# Mutating a nanobody against FliL

The target is flagellar protein FliL from Alteriqipengyuania halimionae.

Target sequence: MAAYLMGGDHAGSDTDGEHGDTSGEGTDVALVAVEPLLVNLRTNDGQARFLKLRILLAAESPDDVETIETKLPLIIDRYQPFLRELRPEDLAGSAAVYRLKEELILRAADAVGKGVVADVLIQDLIQQ

Starting nanobody, numbered sequentially: QVQLVESGGGPVEAGGSLRLSCAASGRTDDLLLFAWFRQAPGKEREFLSVLLWGSDSTSIADSVKGRFTMSRDPAKITVYLQMNGLKPEDTAVYYCAALRDRKSTTYLIKSPYYDWGQGTQVTVSS

Predicted structure:
Amino acid sequence: MAAYLMGGDHAGSDTDGEHGDTSGEGTDVALVAVEPLLVNLRTNDGQARFLKLRILLAAESPDDVETIETKLPLIIDRYQPFLRELRPEDLAGSAAVYRLKEELILRAADAVGKGVVADVLIQDLIQQ
Amino acid sequence: QVQLVESGGGPVEAGGSLRLSCAASGRTDDLLLFAWFRQAPGKEREFLSVLLWGSDSTSIADSVKGRFTMSRDPAKITVYLQMNGLKPEDTAVYYCAALRDRKSTTYLIKSPYYDWGQGTQVTVSS
Repeated sequence: MAAYLMGGDHAGSDTDGEHGDTSGEGTDVALVAVEPLLVNLRTNDGQARFLKLRILLAAESPDDVETIETKLPLIIDRYQPFLRELRPEDLAGSAAVYRLKEELILRAADAVGKGVVADVLIQDLIQQ
Repeated sequence: QVQLVESGGGPVEAGGSLRLSCAASGRTDDLLLFAWFRQAPGKEREFLSVLLWGSDSTSIADSVKGRFTMSRDPAKITVYLQMNGLKPEDTAVYYCAALRDRKSTTYLIKSPYYDWGQGTQVTVSS
């Protein structure tokens, strides 16, 4: 089991400037898991189709995690109008993933401000 | 725990390319993600990229976006960092880290629950 000990690091670099950089700061990344979202896709053929969406929100810094967690319901609410209009064809192909990711980043920024959510990682994008 | 072995480092001239590999073994049945970091002498460890193991979704740090890409080979349980357009400023020890899914709501990249490789040296000469 890997553990991060106080005053050292596990990766074999154990005493040098591991978090004490005087000219700037190292980059930390924190990921906030979002509960799975089940979304009814808009269809023209009358068949029920669903999207299961699982994402992680990458915080700009660990300091932003509390803001993201506290406002997660607002972020999800800002996603709903966009998600509700998705059709199966909007999810076809690998380019659709990048467009979806971009839209989710923008709507997170509407909810919590720019510079808080740096990226969205898509864990599952499954049509059922 | 997951054992990680990095390889592919070494000396390279400025403008050159290297591909780093990180092969995972041990308890790999619930891997959530892999990440690449680097640490230059006298600097803090710097996050470079993260890849979600199950989906191949990635995020790349702005400092290396456009030059570095992360990918995987699921059959070999291996992730790669392709580094192009290398600069002397990229000289560092490069580390691979892996995190198993702990059903948490938050994962810090520098979490004590990560398994880390020993690092591989990249030296970019001008």

All structures and binding changes here are computed predictions, not measurements.

## Variant 1: Ser55 to Phe, Thr58 to Arg, Tyr107 to Asn, Tyr114 to Thr

Can this variant out-bind the template, the best nanobody so far?

Prediction: No, it falls far short. In the template, CDR2's Ser55 hydrogen-bonds to the target's Ile122 backbone, and Thr58's backbone to target Lys101. CDR3's Tyr107 pairs backbones with target Leu31 and rests against target Leu56, while Tyr114 has no lasting contact. The variant has no reliable pose, so the cause is unresolved.

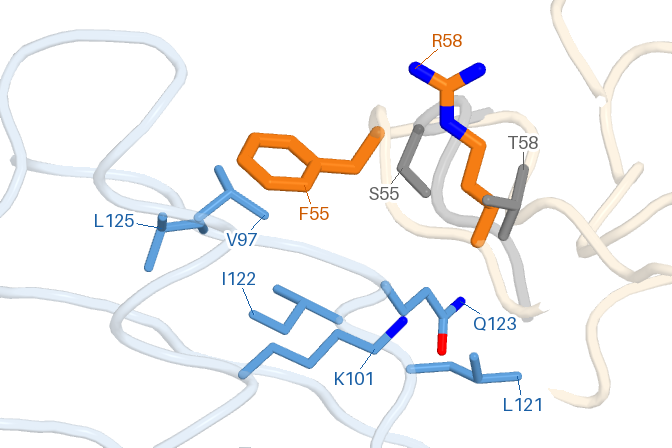
Ser55 to Phe and Thr58 to Arg near target Lys101, Ile122 and Gln123, with old side chains gray, new ones orange and target residues blue. The close-ups each come from a single predicted structure, whose polar contacts are dashed; some don't hold up in repeat predictions, and the text doesn't count them.

## Variant 2: Ser104 to Tyr

Compared with the template, does this version bind better?

Prediction: No, binding declines. CDR3's Ser104 only grazes target Ala33. Tyrosine finds no stable contact and the nanobody shifts, suggesting that the bulky ring is awkward here.

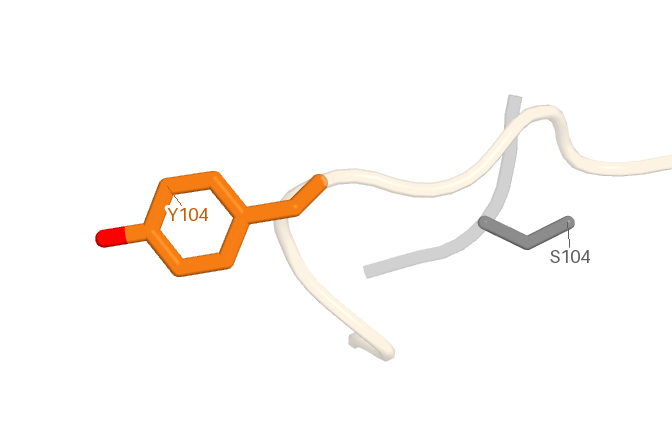
Ser104 to Tyr, with the old binder overlaid on the new pose and no target residue close enough to draw.

## Variant 3: Leu33 to Arg, Ser55 to Asp, Thr58 to Ser, Tyr107 to Ser

If we make these mutations, do we lose affinity?

Prediction: Yes, affinity falls steeply, and no dependable pose emerges. CDR1's Leu33 lightly touches target Leu31, so arginine brings charge beside a hydrophobic residue. The other mutations alter positions that hydrogen-bond to target Ile122, Lys101 and Leu31. Any could contribute.

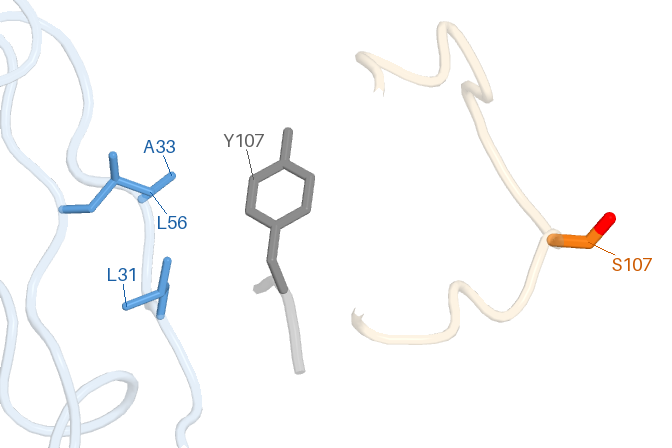
Tyr107 to Ser, overlaid on the template's pose, with target Leu31, Ala33 and Leu56.

## Variant 4: Ser57 to Asp

Is binding better after this mutation, or not?

Prediction: Better, yes. CDR2's Ser57 lies against target Leu121 and Ile122, hydrogen-bonding to the latter's backbone. In an adjusted pose, aspartate keeps that bond and the Leu121 contact, and adds a salt bridge to target Lys101. Pairing these opposite charges probably explains the gain. This variant becomes the template.

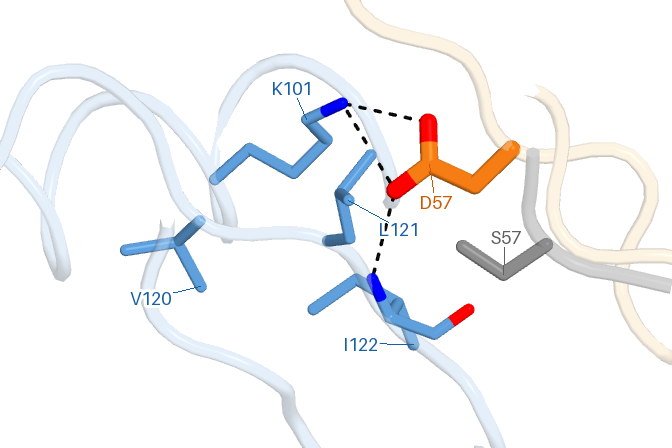
Ser57 to Asp, with target Lys101, Leu121 and Ile122.

## Variant 5: Leu33 to Tyr, Asp57 to Leu, Tyr107 to Val, Leu108 to Ile

Do these mutations damage the interface?

Prediction: Yes, binding likely suffers badly. Leucine at 57 can supply neither aspartate's charge nor a side-chain hydrogen bond. However, the nanobody residues facing target Leu31, Leu56 and Ala30 also change, and the pose is too uncertain to separate their effects.

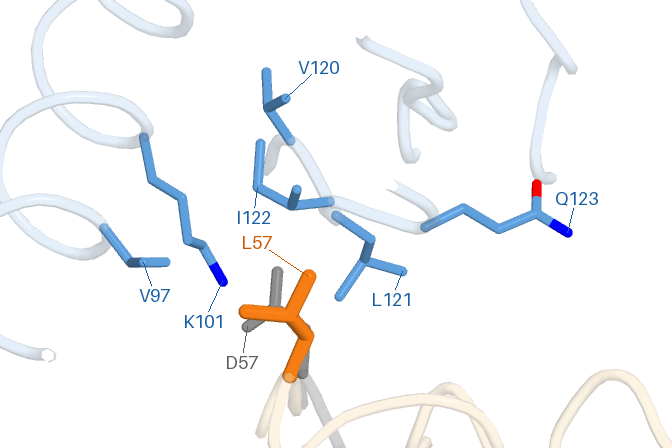
Asp57 to Leu, overlaid on the template's pose, with target Lys101, Leu121 and Ile122.

## Variant 6: Asp57 to Tyr, Tyr107 to Leu

Can this double mutant out-bind the template?

Prediction: No, it falls well short, without a trustworthy pose. A large neutral ring replaces the carboxylate paired with target Lys101, while CDR3 loses the ring beside target Leu56. Losing the salt bridge plausibly matters, but neither mutation is isolated.

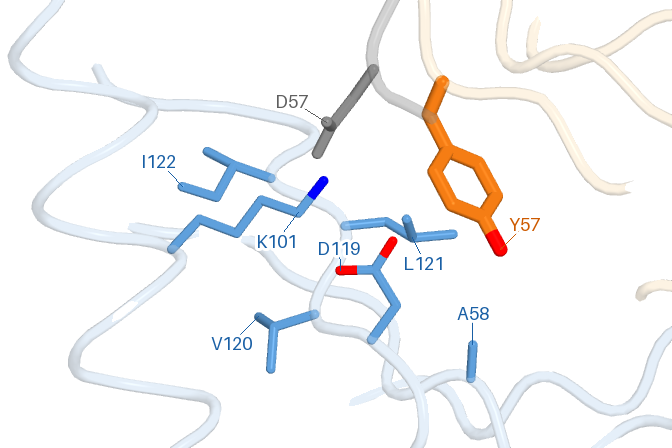
Asp57 to Tyr, with target Lys101, Asp119, Leu121 and Ile122.

## Variant 7: Asp57 to Gln, Ser59 to Gly

Does this version improve on the template's binding?

Prediction: No, binding declines sharply, and the model settles on no clear pose. Glutamine is polar but cannot form a salt bridge. CDR2's Ser59 hydrogen-bonds to target Asp119 and touches target Leu121, whereas glycine has no side chain. Weakening neighboring polar anchors together may be the problem.

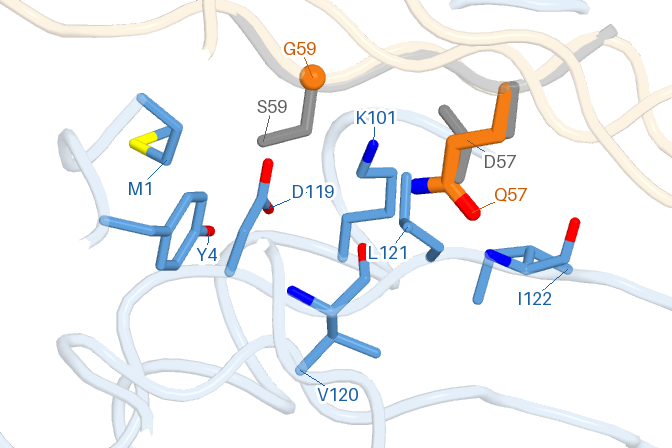
Asp57 to Gln and Ser59 to Gly, overlaid on the template's pose, with target Lys101, Asp119 and Leu121.

## Variant 8: Ile109 to Leu

If we make this swap, do we lose affinity?

Prediction: No, affinity is roughly kept. CDR3's Ile109 contacts target Val29 and pairs with its backbone. In the shifted pose, leucine gives up both interactions and meets target Leu31 instead. The similarly sized hydrophobes seem about equally suitable, and the template keeps isoleucine.

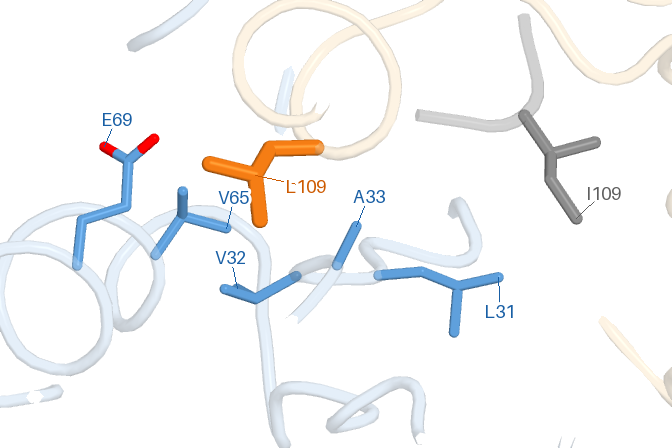
Ile109 to Leu, with the old binder overlaid on the new pose, near target Leu31, Val32 and Val65.

## Variant 9: Thr106 to Val, Leu108 to Tyr

Is binding better after these CDR3 mutations, or not?

Prediction: Better, yes. Thr106 hydrogen-bonds to target Glu69; valine trades that for nonpolar contact with target Val65. Leu108 touches only target Ala30, whereas tyrosine also reaches the helical Pro62 and Val65. As the pose moves, nanobody Lys110 gains hydrogen bonds to target Glu25 and Asp28. Broader hydrophobic coverage may underlie the gain, though the pair shares the credit. Both enter the template.

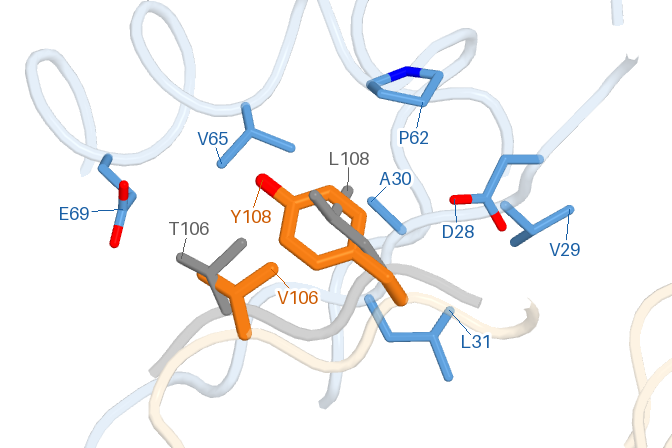
Thr106 to Val and Leu108 to Tyr, with target Ala30, Pro62, Val65 and Glu69.

## Variant 10: Asp57 to Ser

Does restoring serine damage the interface?

Prediction: Yes, binding likely suffers. Serine retains the hydrogen bond to target Ile122 but loses the salt bridge to target Lys101. Other contacts rearrange, with nanobody Val106 leaving target Val65. This reversal supports the inference that aspartate's charge matters, and Asp57 stays.

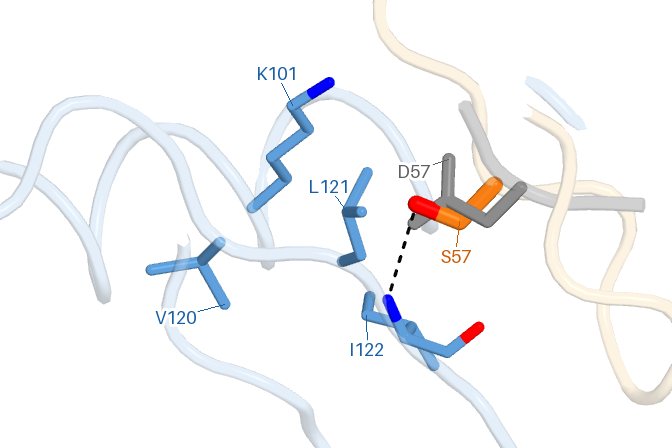
Asp57 to Ser, with target Lys101, Leu121 and Ile122.

## Variant 11: Tyr107 to Phe

Can the Phe107 variant out-bind the template?

Prediction: No, it falls far short. Phenylalanine keeps the backbone pairing with target Leu31 and touches target Leu56, which tyrosine does not in this template. The pose shifts, separating nanobody Ser59 from target Leu121 and nanobody Tyr108 from target Pro62. These contacts do not readily explain so large a loss from removing a hydroxyl.

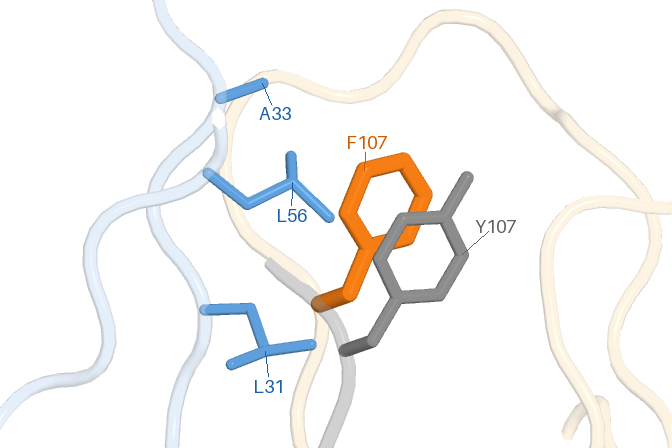
Tyr107 to Phe, with target Leu31, Ala33 and Leu56.

## Variant 12: Leu52 to Val, Lys110 to Gly

Compared with the template, does this version bind better?

Prediction: Yes, binding improves. At CDR2 position 52, the shorter valine keeps target Leu121 and Gln123 but releases Leu56. In CDR3, glycine drops Lys110's hydrogen bonds to target Glu25, Thr27 and Asp28. Nanobody Leu33 settles against target Leu31, while nanobody Tyr108 leaves target Val65. Mostly lost contacts do not explain a gain; perhaps smaller residues let the loops seat more comfortably. Both mutations are carried forward.

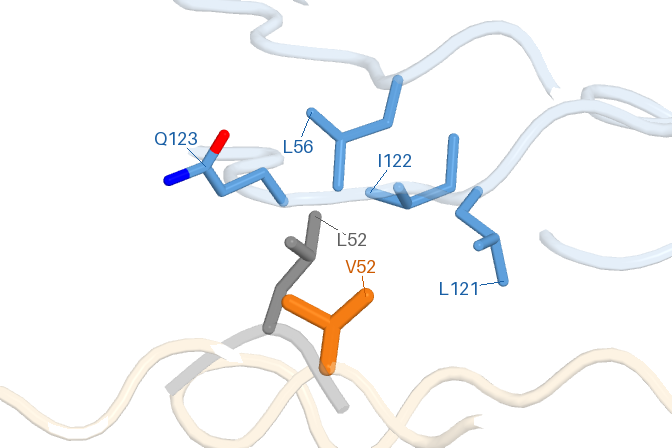
Leu52 to Val, with target Leu56, Leu121 and Gln123.

## Variant 13: Ser104 to Ala, Tyr107 to Ile

If we make this pair of mutations, do we lose affinity?

Prediction: No, affinity is about level. In a shifted pose, Ala104 touches target Asp16, where serine grazed target Ala33. Ile107 keeps the backbone pairing with target Leu31 but loses target Leu56. Tyrosine therefore seems dispensable in this setting, although alanine could be compensating. The template is unchanged.

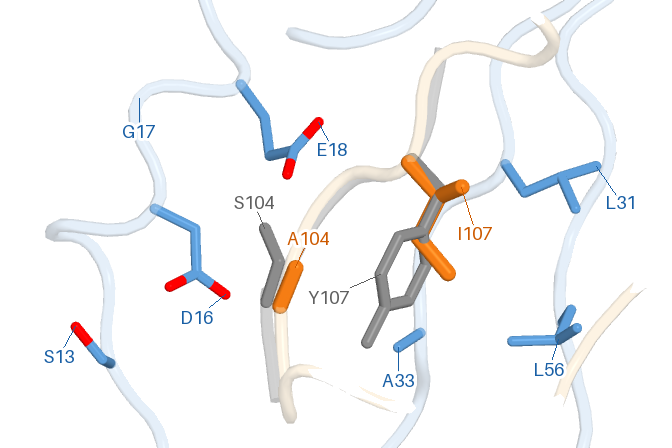
Ser104 to Ala and Tyr107 to Ile, with target Asp16, Leu31, Ala33 and Leu56.

## Variant 14: Ser55 to Val, Gly110 to Ser

Is binding better after these mutations, or not?

Prediction: No, it is worse. Val55 lies against target Ile122, Gln123 and Asp124, but lacks a hydroxyl and loses the hydrogen bond to Ile122. Ser110 adds hydrogen bonds to target Asp28, where glycine had no lasting contact. The lost CDR2 bond may outweigh these additions, but either mutation could be responsible.

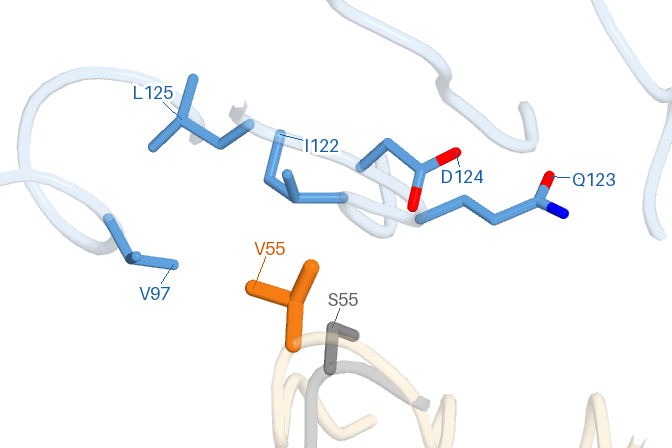
Ser55 to Val, with target Ile122, Gln123 and Asp124.

## Variant 15: Tyr113 to Arg

Does this mutation damage the interface?

Prediction: No, binding likely holds. CDR3's Tyr113 just brushes target Glu18. Arginine reaches target Thr15 and Asp16 but forms no salt bridge. This glycine-rich stretch of the target may be too flexible to reward contact. The template keeps tyrosine.

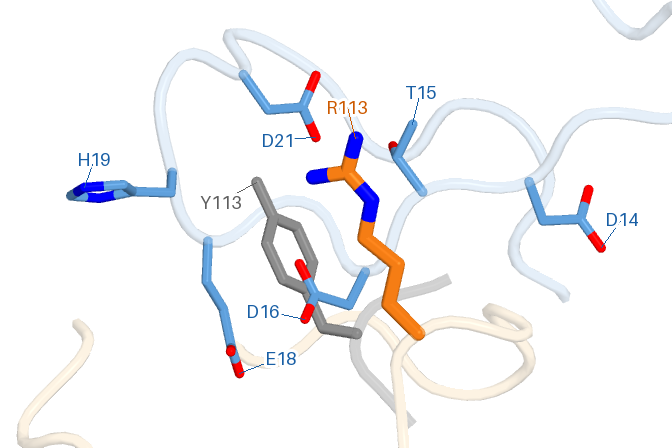
Tyr113 to Arg, with target Thr15, Asp16 and Glu18.

## Variant 16: Leu32 to Phe, Ser55 to Thr, Arg102 to Ser, Ile109 to Leu

Can this variant out-bind the template?

Prediction: Yes, it can. In CDR1, Phe32 keeps leucine's contact with target Gln123 and extends to target Leu56. Thr55 retains a hydroxyl and the hydrogen bond to target Ile122. CDR3's Arg102 only skimmed target Glu18, and serine has no stable partner. Leu109 preserves contact with target Val29 and Leu31, this time including the backbone pairing, and Gly110's backbone now bonds to target Asp28. The added aromatic packing is a plausible but untested cause. All four join the template.

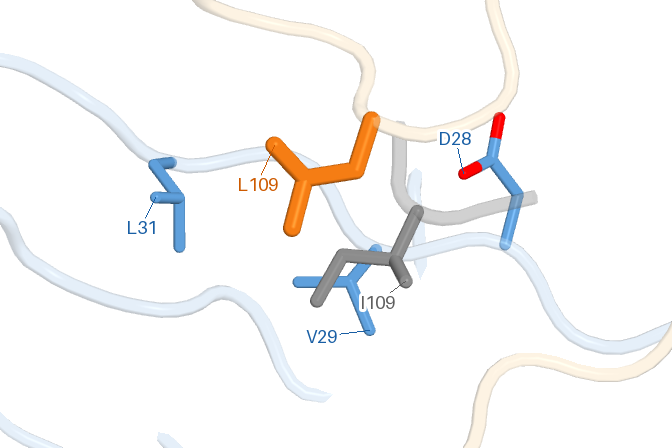
Ile109 to Leu, with target Asp28, Val29 and Leu31.

## Variant 17: Val50 to Leu, Asp57 to Leu, Gly110 to Lys, Tyr113 to Met

Does this version improve on the template's binding?

Prediction: No, binding declines steeply. Leu57 loses the bonds to target Lys101 and Ile122, moving to target Val97 and Tyr98, and nanobody Thr58 also leaves Lys101. CDR2 position 50 trades a faint touch of target Leu121 for target Leu5. Lys110 adds hydrogen bonds to the target's Gly24 and Thr27 backbones, while Met113, like tyrosine, stays unengaged. Displacement of CDR2 is the likeliest explanation, though no mutation is isolated.

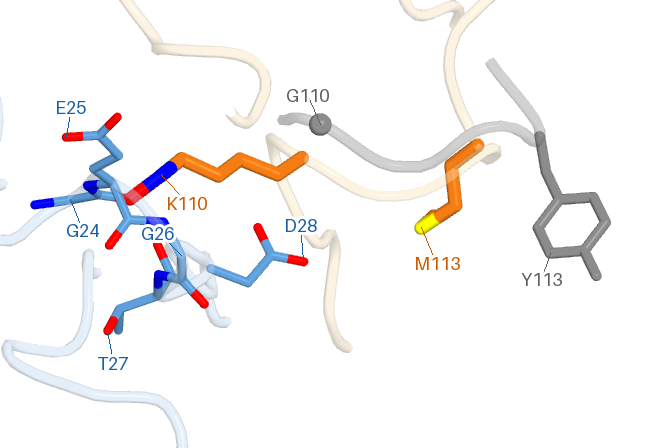
Gly110 to Lys and Tyr113 to Met, with the old binder overlaid on the new pose, and target Gly24, Thr27 and Asp28.

## The resulting nanobody

Variant 16 is the best overall, with a confidently modelled interface and far better predicted binding than the start. It carries Leu32 to Phe, Leu52 to Val, Ser55 to Thr, Ser57 to Asp, Arg102 to Ser, Thr106 to Val, Leu108 to Tyr, Ile109 to Leu and Lys110 to Gly.

Final sequence: QVQLVESGGGPVEAGGSLRLSCAASGRTDDLFLFAWFRQAPGKEREFLSVLVWGTDDTSIADSVKGRFTMSRDPAKITVYLQMNGLKPEDTAVYYCAALRDSKSTVYYLGSPYYDWGQGTQVTVSS

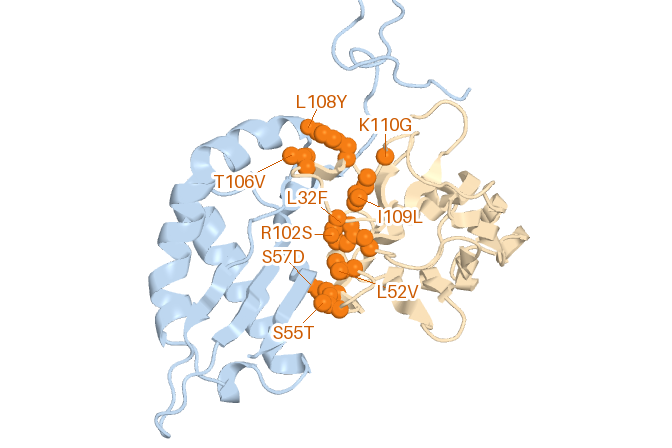
The final complex, with the target pale blue, the nanobody pale orange and side chains differing from the start as orange spheres.

## What FliL wants from a binder

The predictions favor a binder that grips two target strands. Along target Asp119 to Gln123, CDR2 does best with short polar side chains: serine or threonine at 55, aspartate at 57 and serine at 59. Asp57, paired with the target's helical Lys101, has the clearest support, since it is tested alone in both directions.

Along target Val29 to Ala33, CDR3 pairs backbones through positions 105, 107 and 109. Favored side chains here are hydrophobic or aromatic: Val106 and Tyr108 against target Val65, Tyr107 against target Leu56, and leucine or isoleucine at 109. The nanobody's Phe32, Val52 and Gly110 also appear beneficial, though only in combinations.

The predictions argue against removing the charge at nanobody position 57, or placing tyrosine at 104 or phenylalanine at 107. More tentatively, they disfavor losing the hydroxyls at 55 and 59. Extra contacts with the target's Thr15 to Asp28 stretch do not reliably improve predicted binding.